# Reading an interface: a minibinder against a bacterial NYN domain protein

The target is a bacterial NYN domain-containing protein, or possibly one domain of it.

Target sequence: MNSKENNFAYIDGQNLNLGVKSLGWVLDMKRFRIYLREKYGISRAYYFVGFVAEYQRMYNAFQEYGYTMAFKPVLDNEERKGNVDADLVLRAMIDFHENKFDKFVIVTSDGDFYSLVDYFNSKNKLKSVISPYFKTCSSLLKRTAKEKLVFLDNLKEKLEYKRKSTA

Starting binder sequence: MAKLSKKQKKKFRKFLKAFEKTLKKSKKKGKPSKKALKDLKALVRAFRSYDPGLFKALKKIAKSPSSRDQMRALLKRIIDQ

A model of the two together, with the target as the first chain:
Amino acid sequence: MNSKENNFAYIDGQNLNLGVKSLGWVLDMKRFRIYLREKYGISRAYYFVGFVAEYQRMYNAFQEYGYTMAFKPVLDNEERKGNVDADLVLRAMIDFHENKFDKFVIVTSDGDFYSLVDYFNSKNKLKSVISPYFKTCSSLLKRTAKEKLVFLDNLKEKLEYKRKSTA
Amino acid sequence: MAKLSKKQKKKFRKFLKAFEKTLKKSKKKGKPSKKALKDLKALVRAFRSYDPGLFKALKKIAKSPSSRDQMRALLKRIIDQ
């Protein structure tokens, strides 16, 4: 393993899932974890999502693939909306101030993260912004990340999940 | 952005203490407090001239009551470095 860079990825789970699903294909999360390691030197890949008990088997699989699951607490009232955004920002800021990573990667198309992206870019800490698709990606993210912005739809052949037939 | 001076740390600690006081009261009452929100916003705004990127990144999430404990911990860590 190359010890040159030690980078962390912060994944907006629902945005990623819905974004790729809207394109008509399913992201292979095992291949994506390998891609993150090989392309971006990702030693820690946080997956932020609200906990849904019916999806426990999927969460277990993601952990086996090498994701660190960051679940939004579901015990509280009507704060479900927006809490994933705050958890992601705060984890990334804490990790930055604790010197946990060399460079930051975020996986989202949501423009609400543009300020975090701009902040890390200004600190020379931004490695990449990975979004599902150019046309659905926020214009704020495009302007902020520029050449560091990558689109998963351009990687479909490499990253698409292919379900085997059991007939 | 340069590390905080001794004078800047003293200033930010005043804002932090005010926020911590109203946050503690809000927890005893078991519900969100407008005064805790006001104090957190004042603390985050105080960073505007010293780290405008940090201010921008945090101001939207400062509105959420559920993030106030983590926000306190983060801001205390930044101030005390």
């Amino acid at each position: 393993m190359n010890s040159k860079e030690n980078n962390f990825a912060y994944i907006d789970g629902q945005n990623l899932n819905l974004g790729v699903k809207s394109l008509g294909w399913v992201l292979d999360m095992k291949r994506f974890r390998i891609y993150l390691r090989e392309k971006y030197g990702i030693s820690r890949a946080y997956y932020f999502v609200g906990f849904v008990a019916e999806y426990q088997r999927m969460y277990n699989a993601f952990q086996e693939y090498g994701y660190t699951m960051a679940f939004k607490p579901v015990l509280d009232n009507e704060e479900r909306k927006g809490n994933v955004d705050a958890d992601l920002v705060l984890r990334a800021m804490i990790d930055f101030h604790e010197n946990k990573f060399d460079k930051f990667v975020i996986v989202t198309s949501d423009g609400d993260f543009y300020s975090l992206v701009d902040y890390f870019n200004s600190k020379n800490k931004l490695k990449s912004v990975i979004s599902p698709y150019f046309k659905t990606c926020s214009s704020l993210l495009k302007r902020t990340a520029k050449e560091k912005l990558v689109f998963l739809d351009n990687l479909k052949e490499k990253l698409e999940y292919k379900r085997k037939s059991t007939a | 952005m340069a590390k905080l001076s001794k004078k800047q740390k003293k200033k930010f600690r005043k804002f932090l203490k005010a926020f911590e006081k109203t946050l503690k009261k809000s927890k005893k009452k078991g519900k969100p407090s407008k005064k805790a929100l006001k104090d957190l916003k004042a603390l985050v705004r105080a960073f505007r001239s010293y780290d405008p990127g940090l201010f921008k990144a945090l101001k939207k999430i400062a509105k959420s009551p559920s993030s106030r404990d983590q926000m306190r911990a983060l801001l205390k860590r930044i101030i005390d470095q």

All structures and binding effects here are computed estimates that would need confirming by experiment.

## 1. K60F

In the starting binder, our first parent, K60 on helix 3 forms a salt bridge with the target's D112. True or false: the K60F variant binds less tightly than the parent?

False; it is predicted to bind more tightly. F60 rests against target residues D85, V89 and D112. The binder also shifts: its L58 replaces its L54 against target M93, and its S66 gains a hydrogen bond to target D87. Covering nonpolar V89 with a ring plausibly outweighs an exposed salt bridge. K60F is carried forward.

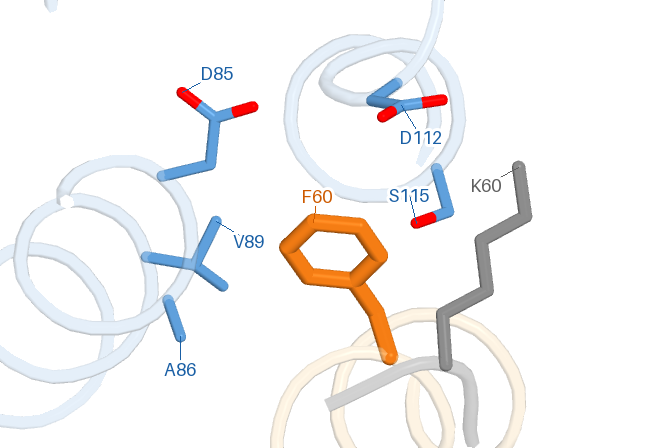
K60F beside target D85, V89 and D112, with the old side chain gray, the new one orange and target residues blue. In every panel, a dashed line is a polar contact in that particular model; the text goes by what most predictions agree on, which may be fewer bonds.

## 2. R68L

The binder's R68, on helix 4, lies against target E78. Would you expect the R68L substitution to improve or spoil binding?

It seems to do neither in the prediction. L68 makes no lasting contact with the target, so the arginine probably contributes little, despite its complementary charge. The parent keeps R68.

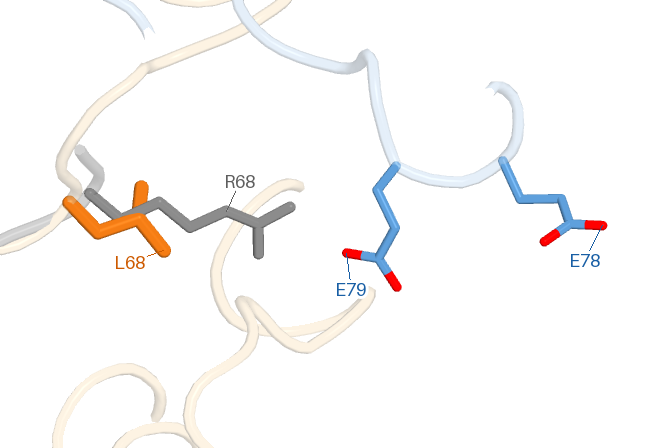
R68L with target E78 and E79.

## 3. S64Q

S64, in a binder loop, grazes target R80, K81, G82 and A86. Tighter or looser binding after S64Q?

Looser, by prediction. Q64 brushes target G82, N83 and A86, and the binder moves. Its L54, A57 and S66 gain contacts with target M93, S115 and N83 respectively, but its L58 leaves M93 and its F60 leaves target D85 and V89. The longer side chain may push the binder out of a better seating. S64 stays.

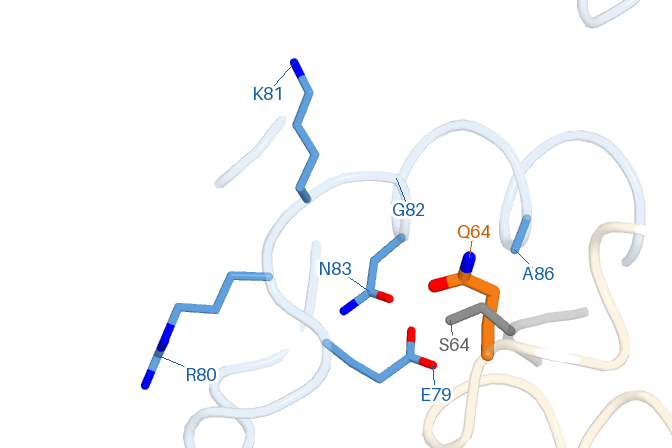
S64Q beside the target stretch from E79 to N83, and A86.

## 4. L58E

On helix 3, the binder's L58 leans on target M93. Suppose L58E is introduced: what happens to binding?

It is predicted to weaken greatly, and the variant cannot be placed reliably on the target. A charge is costly to bury, so glutamate may disrupt either the nonpolar contact or the binder's own core. The parent keeps L58.

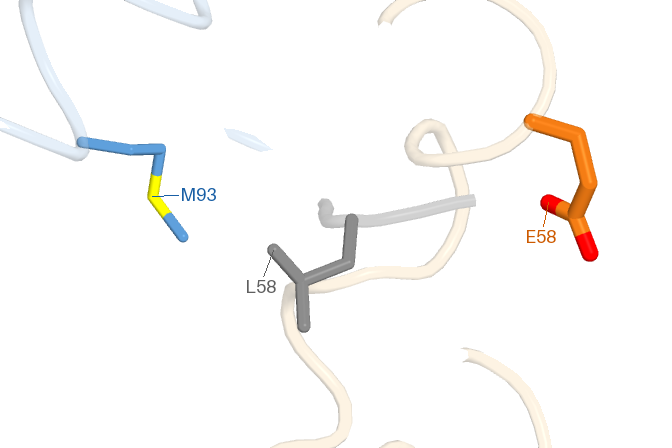
L58E near target M93, with the variant laid onto the parent's pose.

## 5. A57V

The binder's A57, also on helix 3, touches target M93 and Y119. True or false: A57V loosens binding relative to the parent?

False; the modelled binding is tighter. V57 keeps both contacts and also reaches target S115 and L116, although binder L58 loses its hold on M93. Valine's extra methyl groups probably fill a largely nonpolar hollow that alanine leaves partly empty. A57V joins K60F in the parent.

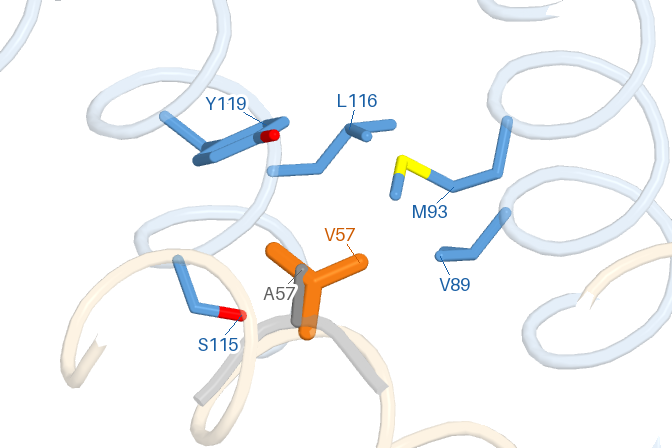
A57V among target V89, M93, S115, L116 and Y119.

## 6. S67V

The binder's loop residue S67 only skims target L90. Does S67V tend to help or harm binding?

Neither, as far as the prediction shows. V67 settles against L90 while its neighbors rearrange: binder P65 meets target E79, binder S66 trades target D87 for K72 and D76, and binder Q70 loses target I94. The gains and losses may cancel. The parent is unchanged.

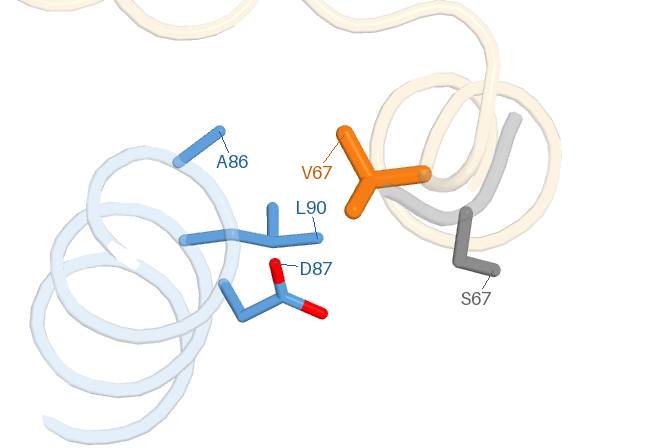
S67V beside target A86, D87 and L90.

## 7. A18P

A18 sits on the binder's helix 1 and has no consistent contact with the target. Tighter or looser after A18P?

Neither, really: predicted binding is about the same. P18 also stays clear of the target, which may explain the tolerance. Proline usually strains a helix, however, so this is no assurance about folding. A18 is retained.

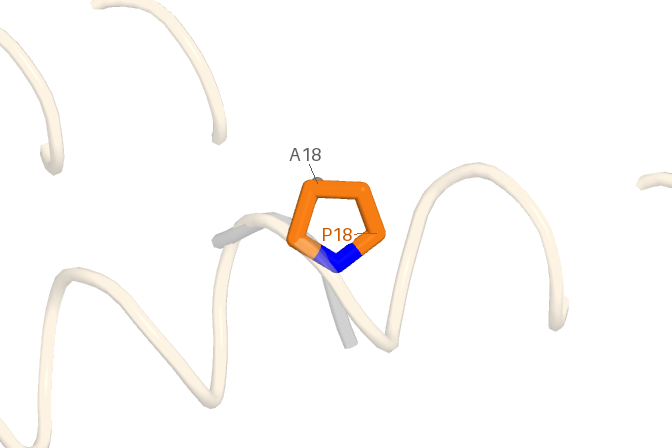
A18P, with no target residue close enough to be drawn.

## 8. Q81M

Q81, the binder's C-terminal residue, lightly touches target H97. Suppose we make Q81M: how does binding respond?

Little change is expected. M81 makes the same glancing contact, and a chain end may be too mobile for a more hydrophobic side chain to become buried. The parent keeps Q81.

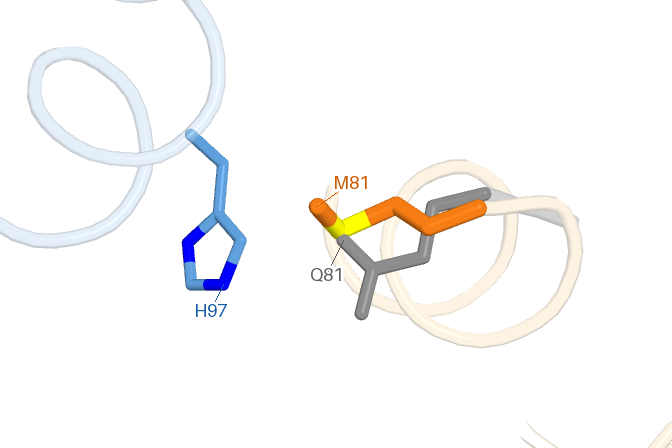
Q81M near target H97.

## 9. S64T

In the current parent, loop residue S64 brushes target G82, N83 and A86. True or false: the S64T variant binds less tightly?

False; computed binding is roughly equal. T64 forms a hydrogen bond to target N83, which may simply replace one to water. Threonine is closer to serine in size than glutamine is, and probably fits without displacing the binder. S64 stays.

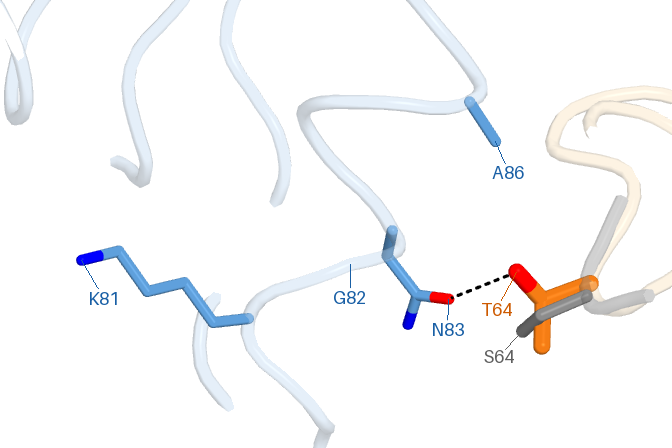
S64T beside target K81, G82, N83 and A86.

## 10. D51E

The binder's D51, in a loop, now makes only slight contact with target Y119. Would you say D51E improves or spoils binding?

It is predicted to do neither. The longer E51 forms a salt bridge with target K123, but exposed ion pairs often earn little, because water already solvates both charges well. The substitution is not kept.

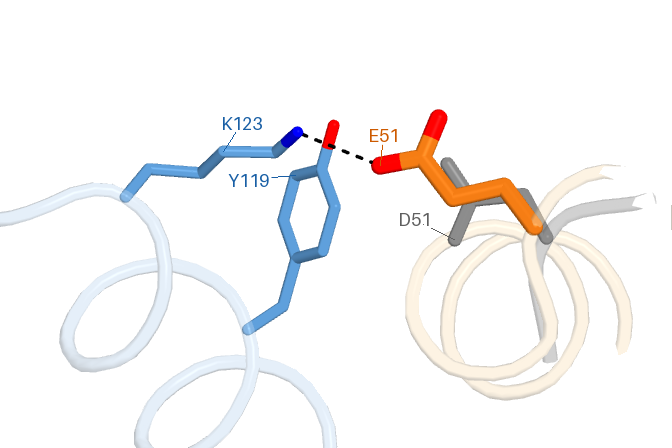
D51E with target Y119 and K123.

## 11. I78S

I78, on the binder's helix 4, presses against target H97. Is binding tighter or looser with I78S?

Much looser, in the prediction. No dependable bound arrangement emerges, so there are no new contacts to read. Small, polar serine probably cannot replace isoleucine's bulk against the histidine ring, and may also leave helix 4 less well supported. I78 stays.

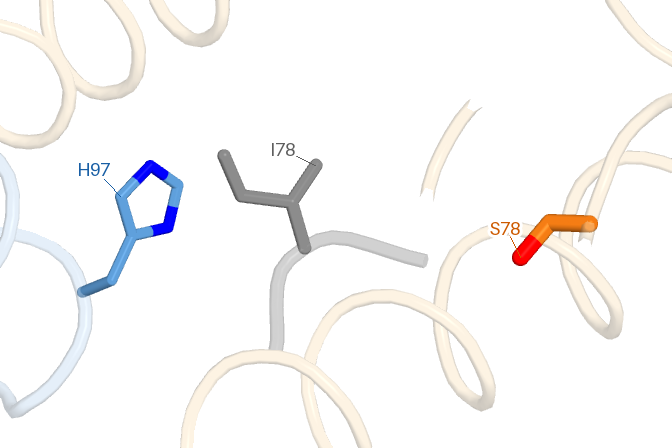
I78S near target H97, with the variant laid onto the parent's pose.

## 12. Q70W

The binder's Q70, on helix 4, lies across target L90 and I94. If Q70W is introduced, what becomes of binding?

It is expected to weaken. W70 touches the same residues, while binder S66 loses its contact with target D87, hydrogen bond included. The rigid ring may fit this surface less well than flexible glutamine and disturb the nearby loop. The parent keeps Q70.

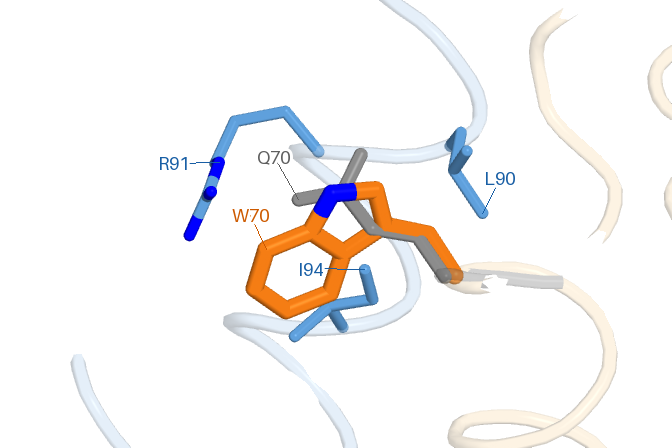
Q70W beside target L90, R91 and I94.

## 13. D51F

The parent still has loop residue D51, just grazing target Y119. True or false: D51F makes binding less tight?

True, and the predicted loss is large. The variant has no trustworthy placement on the target, so contacts cannot explain the result. Since glutamate is tolerated here, the loop may need an acidic or at least polar residue, for its own shape or to suit the nearby target K123. D51 stays.

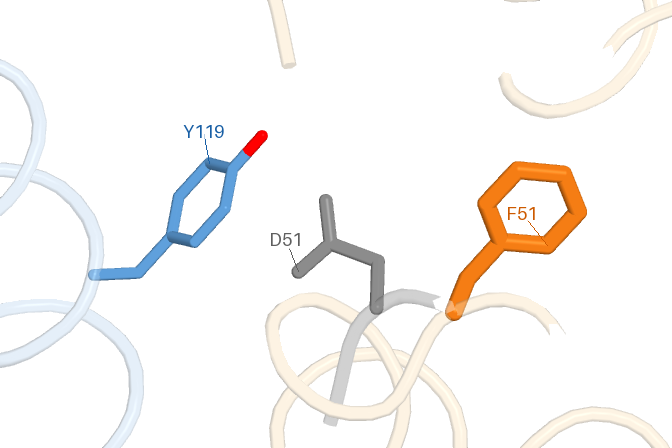
D51F near target Y119.

## 14. M1Y

M1, at the binder's N terminus, rests on target K123. Is M1Y likely to improve binding or spoil it?

It is predicted to spoil it badly. Y1 finds no stable partner on the target. Binder L74 gains target L90, while binder S66 and Q70 lose target D87 and I94 respectively. Those same losses accompany S67V without a penalty, so the contacts do not readily explain so large a drop. M1 is retained.

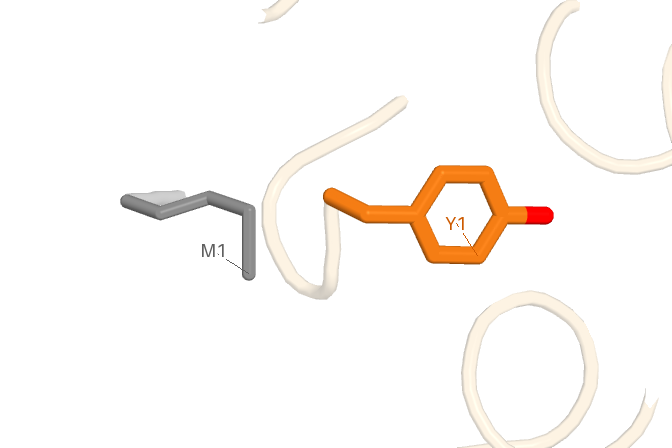
M1Y, with the parent laid onto the variant's pose and no target residue close enough to be drawn.

## 15. I61M

On helix 3, the binder's I61 sits against target V89 and L90. Tighter or looser after I61M?

Far looser, as modelled. M61 reaches the same residues, but binder S66 again parts from target D87, and binder Q70 from target I94. Both side chains are hydrophobic, so shape is the likelier cause: compact, branched isoleucine may seat the helix in a way that flexible methionine cannot. I61 stays.

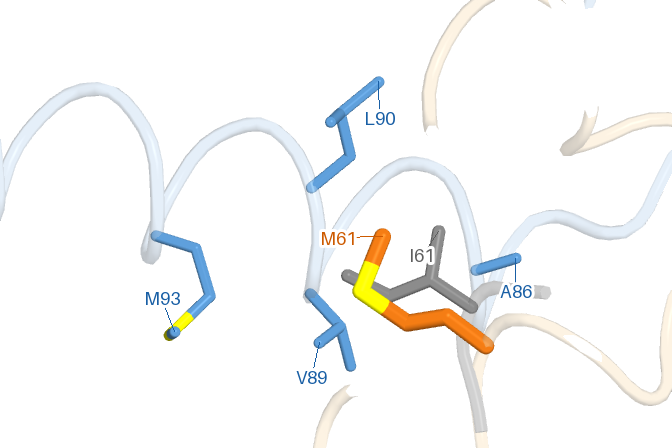
I61M among target A86, V89, L90 and M93.

## 16. F60R

The binder's F60, on helix 3, covers target D85, V89 and D112. Suppose F60R is introduced: what happens to binding?

The prediction is that it weakens. R60 only skims target D112 and S115, and binder S66 sits less snugly against target D87. Both lysine and arginine fare worse than phenylalanine, suggesting that covering V89 matters more than matching the neighboring negative charges. The parent keeps F60.

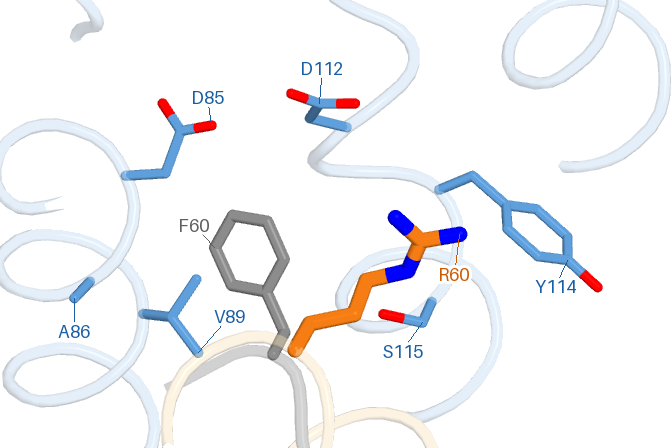
F60R with target D85, V89, D112 and S115.

## The resulting design

The best design carries K60F and A57V, and is predicted to bind far better than the starting binder, with a confidently modelled interface.

Final binder sequence: MAKLSKKQKKKFRKFLKAFEKTLKKSKKKGKPSKKALKDLKALVRAFRSYDPGLFKVLKFIAKSPSSRDQMRALLKRIIDQ

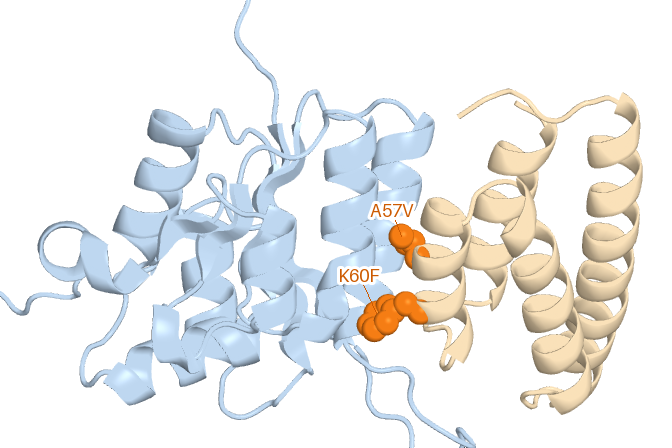
The whole final complex, with the target pale blue, the binder pale orange and the side chains introduced by A57V and K60F as orange spheres.

## What this target wants from a binder

The predictions favor close nonpolar contact with the target's helical surface, supplied mainly by binder helices 3 and 4. On helix 3, they prefer a small branched V57 against target M93, S115, L116 and Y119, an aromatic F60 over target D85, V89 and D112, and a branched I61 on target V89 and L90. Binder L54 adds contact with target Y119, and position 58 does much better as leucine than as glutamate.

On helix 4, they favor flexible Q70 over bulky tryptophan against target L90 and I94, and hydrophobic I78 against target H97. Binder L74 and R77, untested here, extend the interface across target M93, I94, H97 and E98. In the loops, binder S66 hydrogen bonds to target D87, and the predictions support a small residue at 64, an acidic one at 51 and methionine at 1.

The changes to avoid, by prediction, are a negative charge at binder position 58, a positive one at 60, methionine at 61, a small polar residue at 78 and aromatic rings at 1 or 51. An added hydrogen bond or salt bridge at the rim brings little computed benefit; the gains come from covering the target's hydrophobic patch with side chains of suitable shape.